A minibinder against a DUF2794 domain-containing protein

The target is a DUF2794 domain-containing protein from Rhodobacterales, or possibly one domain of it: MNAPTPIHSPTHDNVHFQRSELSVILSLYGRFVAAGEWRDYGISALRDVAVFSVFRRTAEQPMFRIEKRPKMAAKQGLYCVIGMDGRILRRGSDLKTVLRVLERKLIRSVN

The binder starts from this sequence: MLTEEEKIEIAAEIKAKQSGVPKEEVKRKLREDGGSPLKLSGYSDEKIIEFAELLIKLLEELKKQ

Here is the predicted structure of the unmutated complex.
Amino acid sequence: MNAPTPIHSPTHDNVHFQRSELSVILSLYGRFVAAGEWRDYGISALRDVAVFSVFRRTAEQPMFRIEKRPKMAAKQGLYCVIGMDGRILRRGSDLKTVLRVLERKLIRSVN
Amino acid sequence: MLTEEEKIEIAAEIKAKQSGVPKEEVKRKLREDGGSPLKLSGYSDEKIIEFAELLIKLLEELKKQ
């Protein structure tokens, strides 16, 4: 007889990207790879934030970070894109709209 | 349950899809770099596998472009 006290798995409530959010992010990541620049990535599911980082080369500082912060949703927006220098490039509640800043930067960086 | 070796295997599969380099060569480079093969923090083994499958599928679709 299994008579466990806990009903579910451990109580860690880390923030994760949903599958639909990951699909949007990874599609963008793949476009950077296809553009002929080799990139690496990192993902963290932390207590207050989920982070997706993109690197220009392995062992370099991140080219940019994509953050999801539920505590900021009612304030300045759920999603945030942070650039290489640590500055916020865009924040908002719609992931696809927020990520468009990266598409625009890619185009301009070529020129 | 994912060991360090299993994470290296997953990372090599992803990088081989990206670059077309044989997986065994990628694994050798990952070990020589001395860095973490997958930068996934706070993810269960099950979620790591789901992430890897999604990324590989997307890379295959983009390669067809």

Every structure and every effect on binding described here comes from computation, not experiment.

K15M+G42D: predicted binding deteriorates sharply against the starting design, which remains the parent sequence. In that parent, K15 on the binder's first helix forms a salt bridge with target D40, and binder G42, in a loop, grazes target N14, H16 and A45. The mutant cannot be placed reliably on the target. Methionine has no charge to pair with D40, and aspartate adds bulk and charge to the loop, so either swap could be responsible.

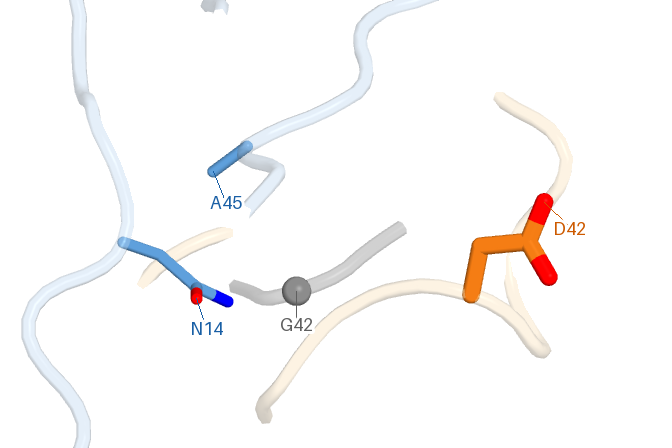
G42D near target N14 and A45, with the mutant laid onto the parent's pose, the old side chain in gray, the new one in orange and target residues in blue. Dashes in these pictures mark polar contacts in a single prediction; a bond that most other predictions lack is treated as absent in the text.

With F51S on the binder's third helix, computed affinity decreases relative to the parent sequence. The phenylalanine rests against target L26, Y41 and I43, a hydrophobic patch spanning helix and strand. Small, polar serine probably leaves this patch uncovered, although the mutant yields no dependable structure to show it.

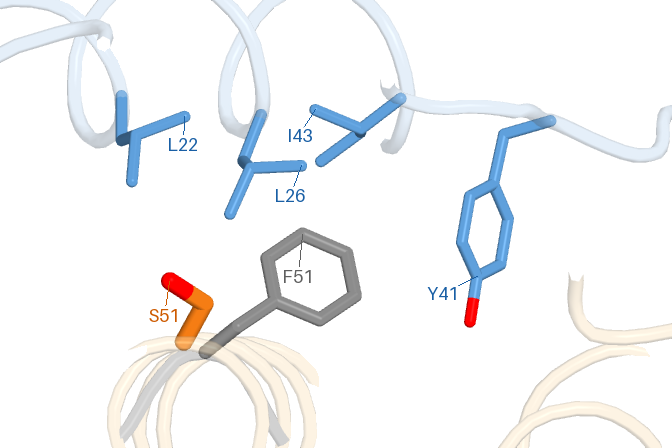
F51S laid onto the parent's pose, with target L22, L26, Y41 and I43.

Modeling suggests that, upon L58K, the binder gains affinity for the target. The leucine, on the third helix, touches only target L26. Lysine keeps that contact, lies along target S23 and S27, and hydrogen-bonds to those serines. A hydrocarbon stem with a polar tip appears to suit this border between nonpolar and polar surface. Elsewhere, binder K39 gains a salt bridge with target D40, binder F51 reaches target F52, and binder L62 meets target R31. This mutant becomes the parent sequence.

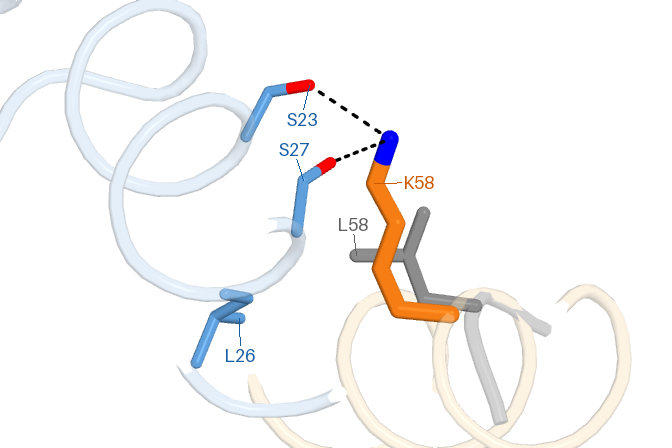
L58K beside target S23, L26 and S27.

In a word, the prediction for E50D+L62A is better. Both swaps shorten side chains on the third helix. Binder residue 50 only brushes target R19, before and after. Alanine at 62 stays against target G30 but gives up target R31, while binder L59 newly settles on target Y29 and V33. The smaller residue may let the helices sit more snugly, though neither swap is tested alone. Both are carried forward.

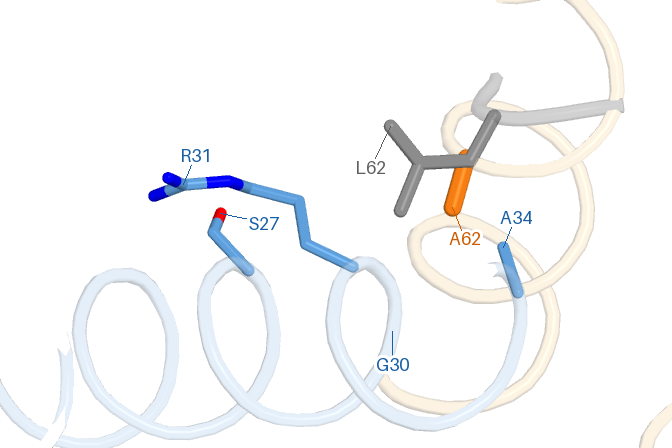
L62A facing target S27, G30, R31 and A34.

Consider K58F+A62L, which is expected to bind much more weakly than the parent sequence. Phenylalanine still covers target S23, L26 and S27 but cannot supply lysine's hydrogen bonds. Leucine at 62 regains target R31, while binder L59 loses target Y29 and binder K39 picks up target Y41. Lost polar pairing and renewed bulk between the helices may both contribute.

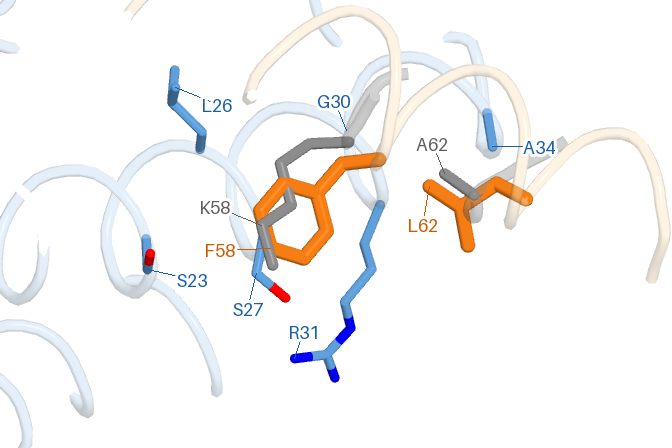
K58F+A62L along target S23, L26, S27, G30, R31 and A34.

Q18F+K58F: modeled binding falls far below that of the parent sequence. There, Q18 on the binder's first helix lies against target Y29 and V33 and hydrogen-bonds to Y29 and the backbone of target R39. No trustworthy arrangement emerges for the mutant, but phenylalanine side chains could replace neither these bonds nor those from binder K58 to the target serines.

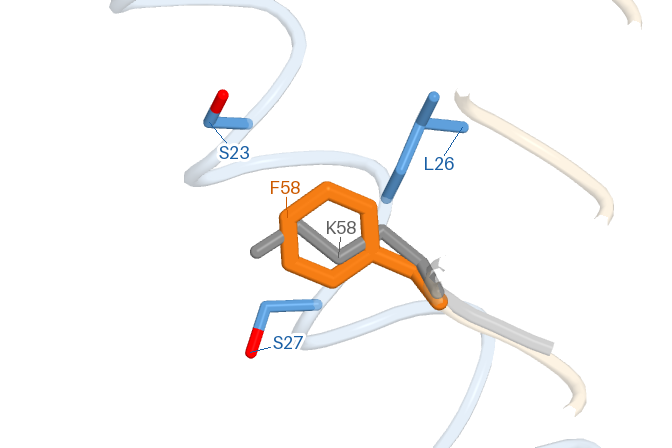
K58F with target S23, L26 and S27.

With Q18N+L55M on the binder, predicted affinity decreases relative to the parent sequence. Methionine at 55, on the third helix, preserves leucine's contacts with target L26, Y29 and Y41. Asparagine at 18 retains only target V33 and loses the hydrogen bonds. It offers the same amide on a shorter arm, so insufficient reach is a plausible cause, though methionine may share the cost.

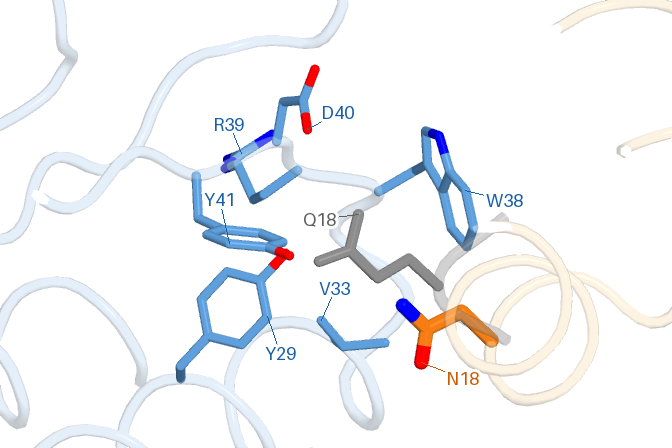
Q18N among target Y29, V33, W38, R39, D40 and Y41.

Modeling suggests that, upon Y43F+L55Y, the binder loses much of its affinity. Binder Y43, in the loop, lies on target H16, I43 and A45, whereas phenylalanine keeps only I43. Tyrosine at 55 retains leucine's partners and hydrogen-bonds to target Y29, and binder L38 gains a backbone hydrogen bond to target Y41. However, binder Q18 loses its hold on target Y29 and R39. The larger residue at 55 may displace the glutamine, so that a new bond comes at the expense of existing ones.

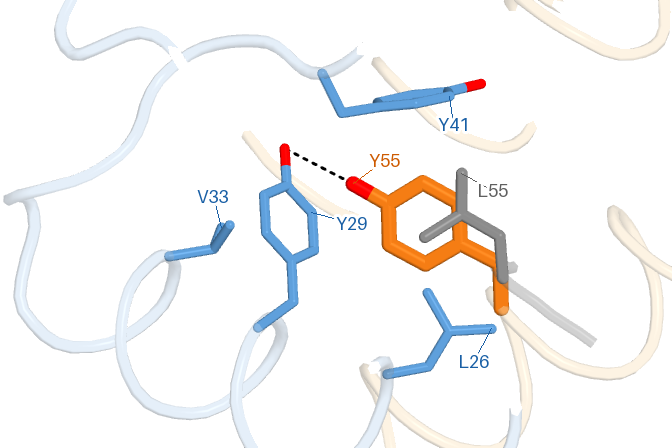
L55Y with target L26, Y29, V33 and Y41.

In short, the prediction for L38Y+L54F is far worse than for the parent sequence. Binder L38, in the loop, only skims target Y41, while L54 on the third helix sits against target L22 and L26. The aromatic replacements may be too bulky, but the mutant's placement is too uncertain for contacts to explain the result.

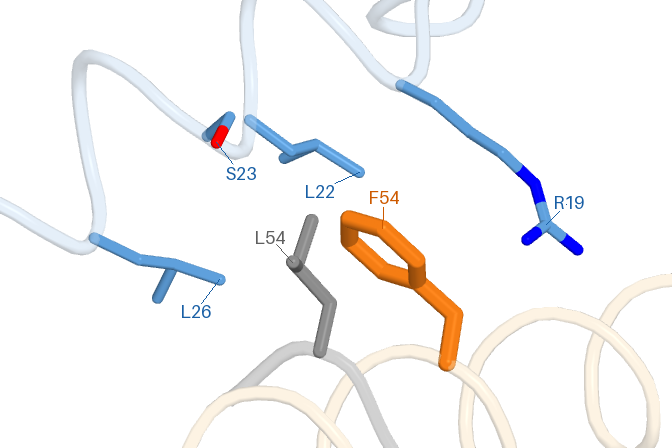
L54F near target R19, L22, S23 and L26.

Consider K39Y+F51W, which is predicted to weaken binding greatly. Tyrosine at loop position 39 keeps the backbone hydrogen bond to target I43 and adds contact with target D40 and Y41. Tryptophan at 51 holds target Y41 and I43 but loses L22, L26 and F52. The larger ring seems unable to sit where phenylalanine does, although its effect is not isolated.

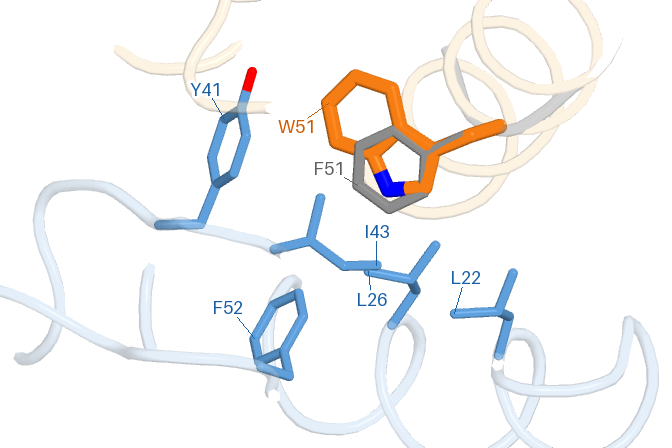
F51W with target L22, L26, Y41, I43 and F52.

Q18R+A62D: computed binding deteriorates steeply versus the parent sequence. Arginine replaces the neutral amide that links target Y29 and R39, and aspartate puts a charge where alanine lies against target G30. Either charge might be hard to accommodate at close quarters, but there is no reliable model of this complex to distinguish them.

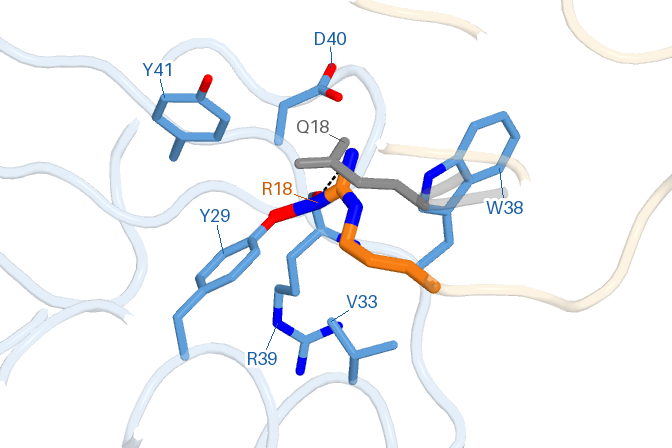
Q18R near target Y29, V33, W38, R39, D40 and Y41.

With G42D+K58F on the binder, expected affinity drops far below that of the parent sequence. The loop aspartate, like the glycine before it, makes only glancing contact with target N14, H16 and A45. Phenylalanine at 58 again keeps the packing but forfeits the hydrogen bonds to target S23 and S27. That is the visible loss, though replacing glycine could also strain the loop.

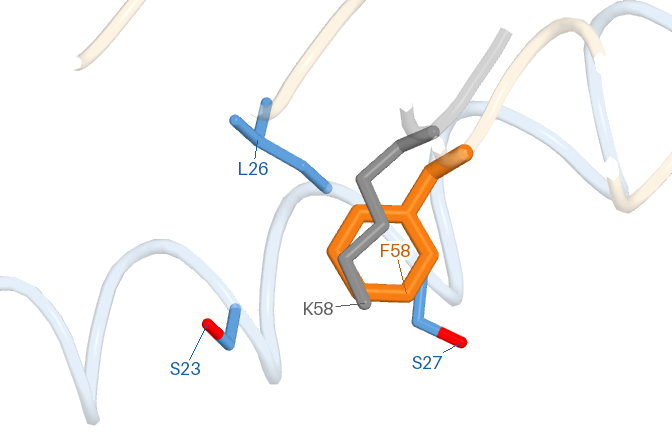
K58F against target S23, L26 and S27.

Modeling suggests that, upon Q18K+K58L, the binder suffers a large loss of affinity. Lysine at 18 reproduces glutamine's contacts with target Y29, V33 and R39, hydrogen bonds included. Leucine at 58 falls back to target L26 alone, and binder F51 loses target F52. Since this undoes the favorable L58K swap, position 58 is a likely contributor, but the new charge at 18 may also carry a cost.

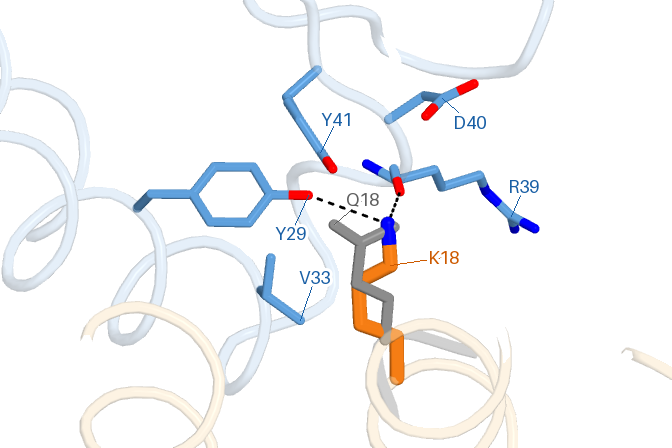
Q18K with target Y29, V33, R39, D40 and Y41.

In a word, the computed verdict on D33R+S41I is better. Binder residue 33, on the second helix, has no lasting target contact in either form. Isoleucine at loop position 41 keeps serine's backbone hydrogen bonds to target I43 and A45 and its contact with target S44. The contacts therefore do not explain the gain. Beta-branched isoleucine may favor the extended shape needed to pair with a strand, or the charge reversal at 33 may act indirectly. Both swaps join the parent sequence.

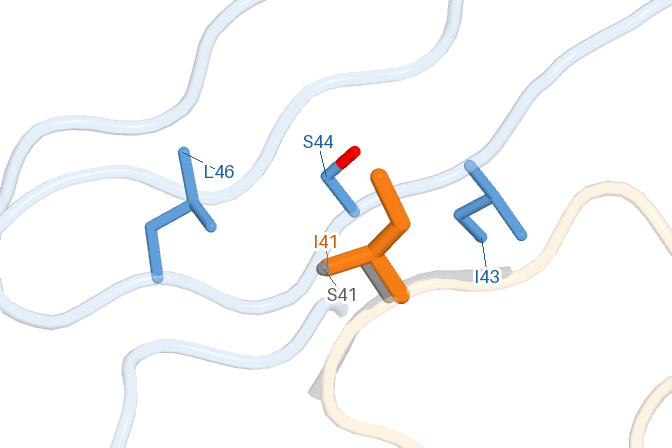
S41I beside target I43, S44 and L46.

Consider K39L, which is predicted to worsen binding relative to this new parent sequence. The binder loop keeps its backbone hydrogen bond to target I43, but leucine cannot form the salt bridge that lysine makes here with target D40. As the swap stands alone, it suggests that the charge pair adds something beyond the backbone pairing.

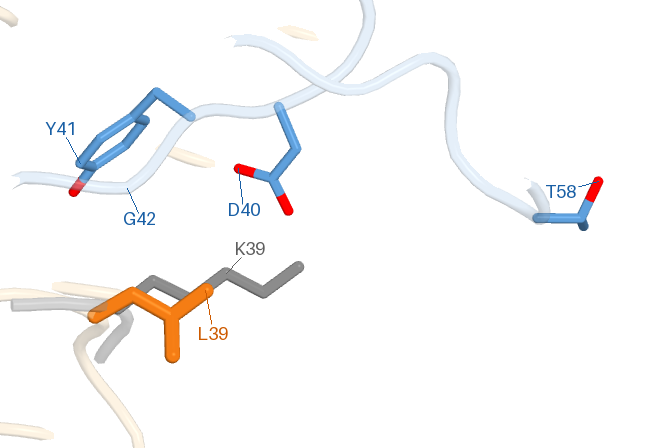
K39L near target D40, Y41, G42 and T58.

I41A+A62I: predicted binding deteriorates severely versus the parent sequence. Alanine trims the loop residue that lies on target S44 and pairs with target I43 and A45, while isoleucine adds bulk opposite target G30. A looser loop and crowded helices are both plausible, but the mutant has no well-defined binding position in which to check either.

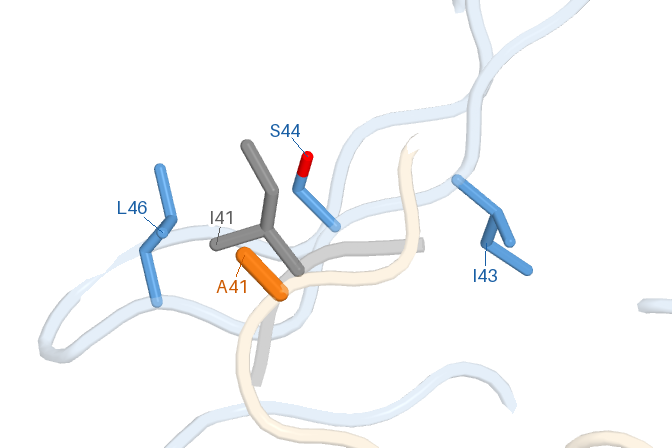
I41A beside target I43, S44 and L46.

With I41V+F51Y on the binder, modeled affinity decreases greatly. Valine preserves isoleucine's backbone bonds and its contact with target S44. Tyrosine at 51 keeps only target L22, losing L26, Y41, I43 and F52. The cost of burying a hydroxyl in this hydrophobic patch may turn the ring away, although a contribution from valine cannot be excluded.

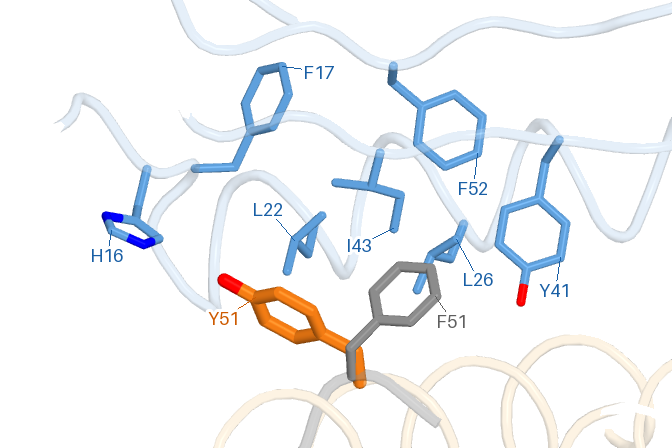
F51Y among target H16, F17, L22, L26, Y41, I43 and F52.

Modeling suggests that, upon Q18R alone, the binder loses a great deal of affinity. Arginine still lies against target Y29 and V33, bonds to the backbone of target R39, and even adds a salt bridge with target D40. It lacks the hydrogen bond to Y29, however. The new charge pair apparently cannot repay that loss or the cost of fitting a larger, charged group into the site.

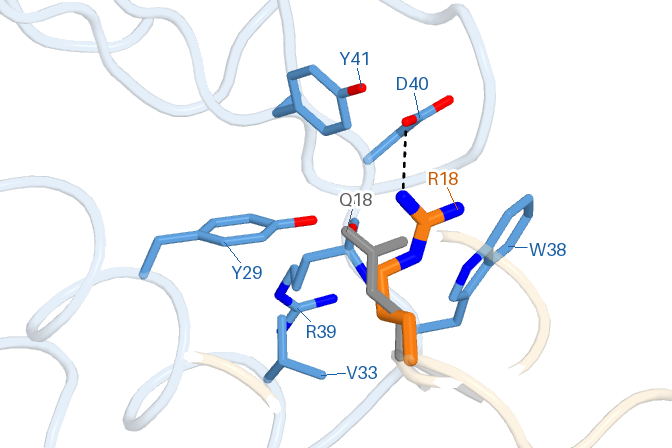
Q18R with target Y29, V33, W38, R39, D40 and Y41.

The best design overall carries D33R+S41I+E50D+L58K+L62A and is predicted to bind far better than the start, through a confidently modeled interface: MLTEEEKIEIAAEIKAKQSGVPKEEVKRKLRERGGSPLKLIGYSDEKIIDFAELLIKKLEEAKKQ

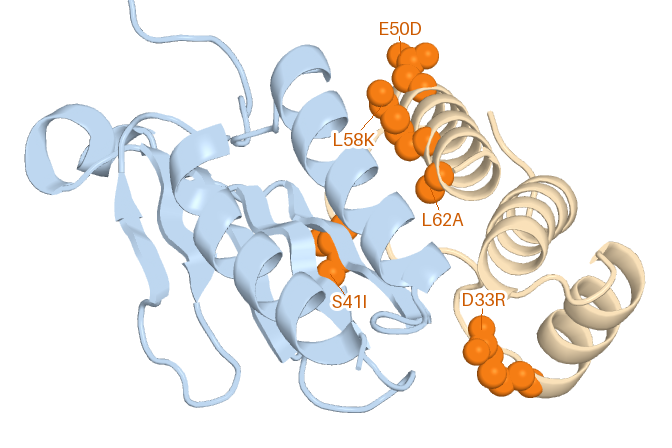
The whole final complex, with the target in pale blue, the binder in pale orange and side chains that differ from the start as orange spheres.

The predictions favor a binder whose third helix covers the hydrophobic surface between the target's helix and strands. Binder F51 is central, meeting target L22, L26, Y41, I43 and F52, and binder leucines 54, 55 and 59 extend the cover toward target R19 at one end and Y29 and V33 at the other. At the borders, the favored binder residues are lysine at 58 for target S23 and S27, glutamine at 18 for target Y29 and the R39 backbone, and probably a small residue such as alanine at 62, opposite target G30.

They also favor a loop that pairs backbone to backbone with target I43 and A45. It carries lysine at 39 for target D40, isoleucine at 41 over target S44, glycine at 42, whose backbone bonds to target H16 in the final model, and tyrosine at 43 over target H16, I43 and A45. The support for binder I41 and A62 comes only from paired swaps, and their companions R33 and D50 have no evident role at the interface.

The clearest things to avoid on the binder are serine at 51, arginine at 18 and leucine in place of lysine at 39 or 58. Paired swaps argue, less directly, against larger rings at 51, aromatic residues at 54, 55 and 58, other replacements for Q18, and bulk or charge at 42 and 62.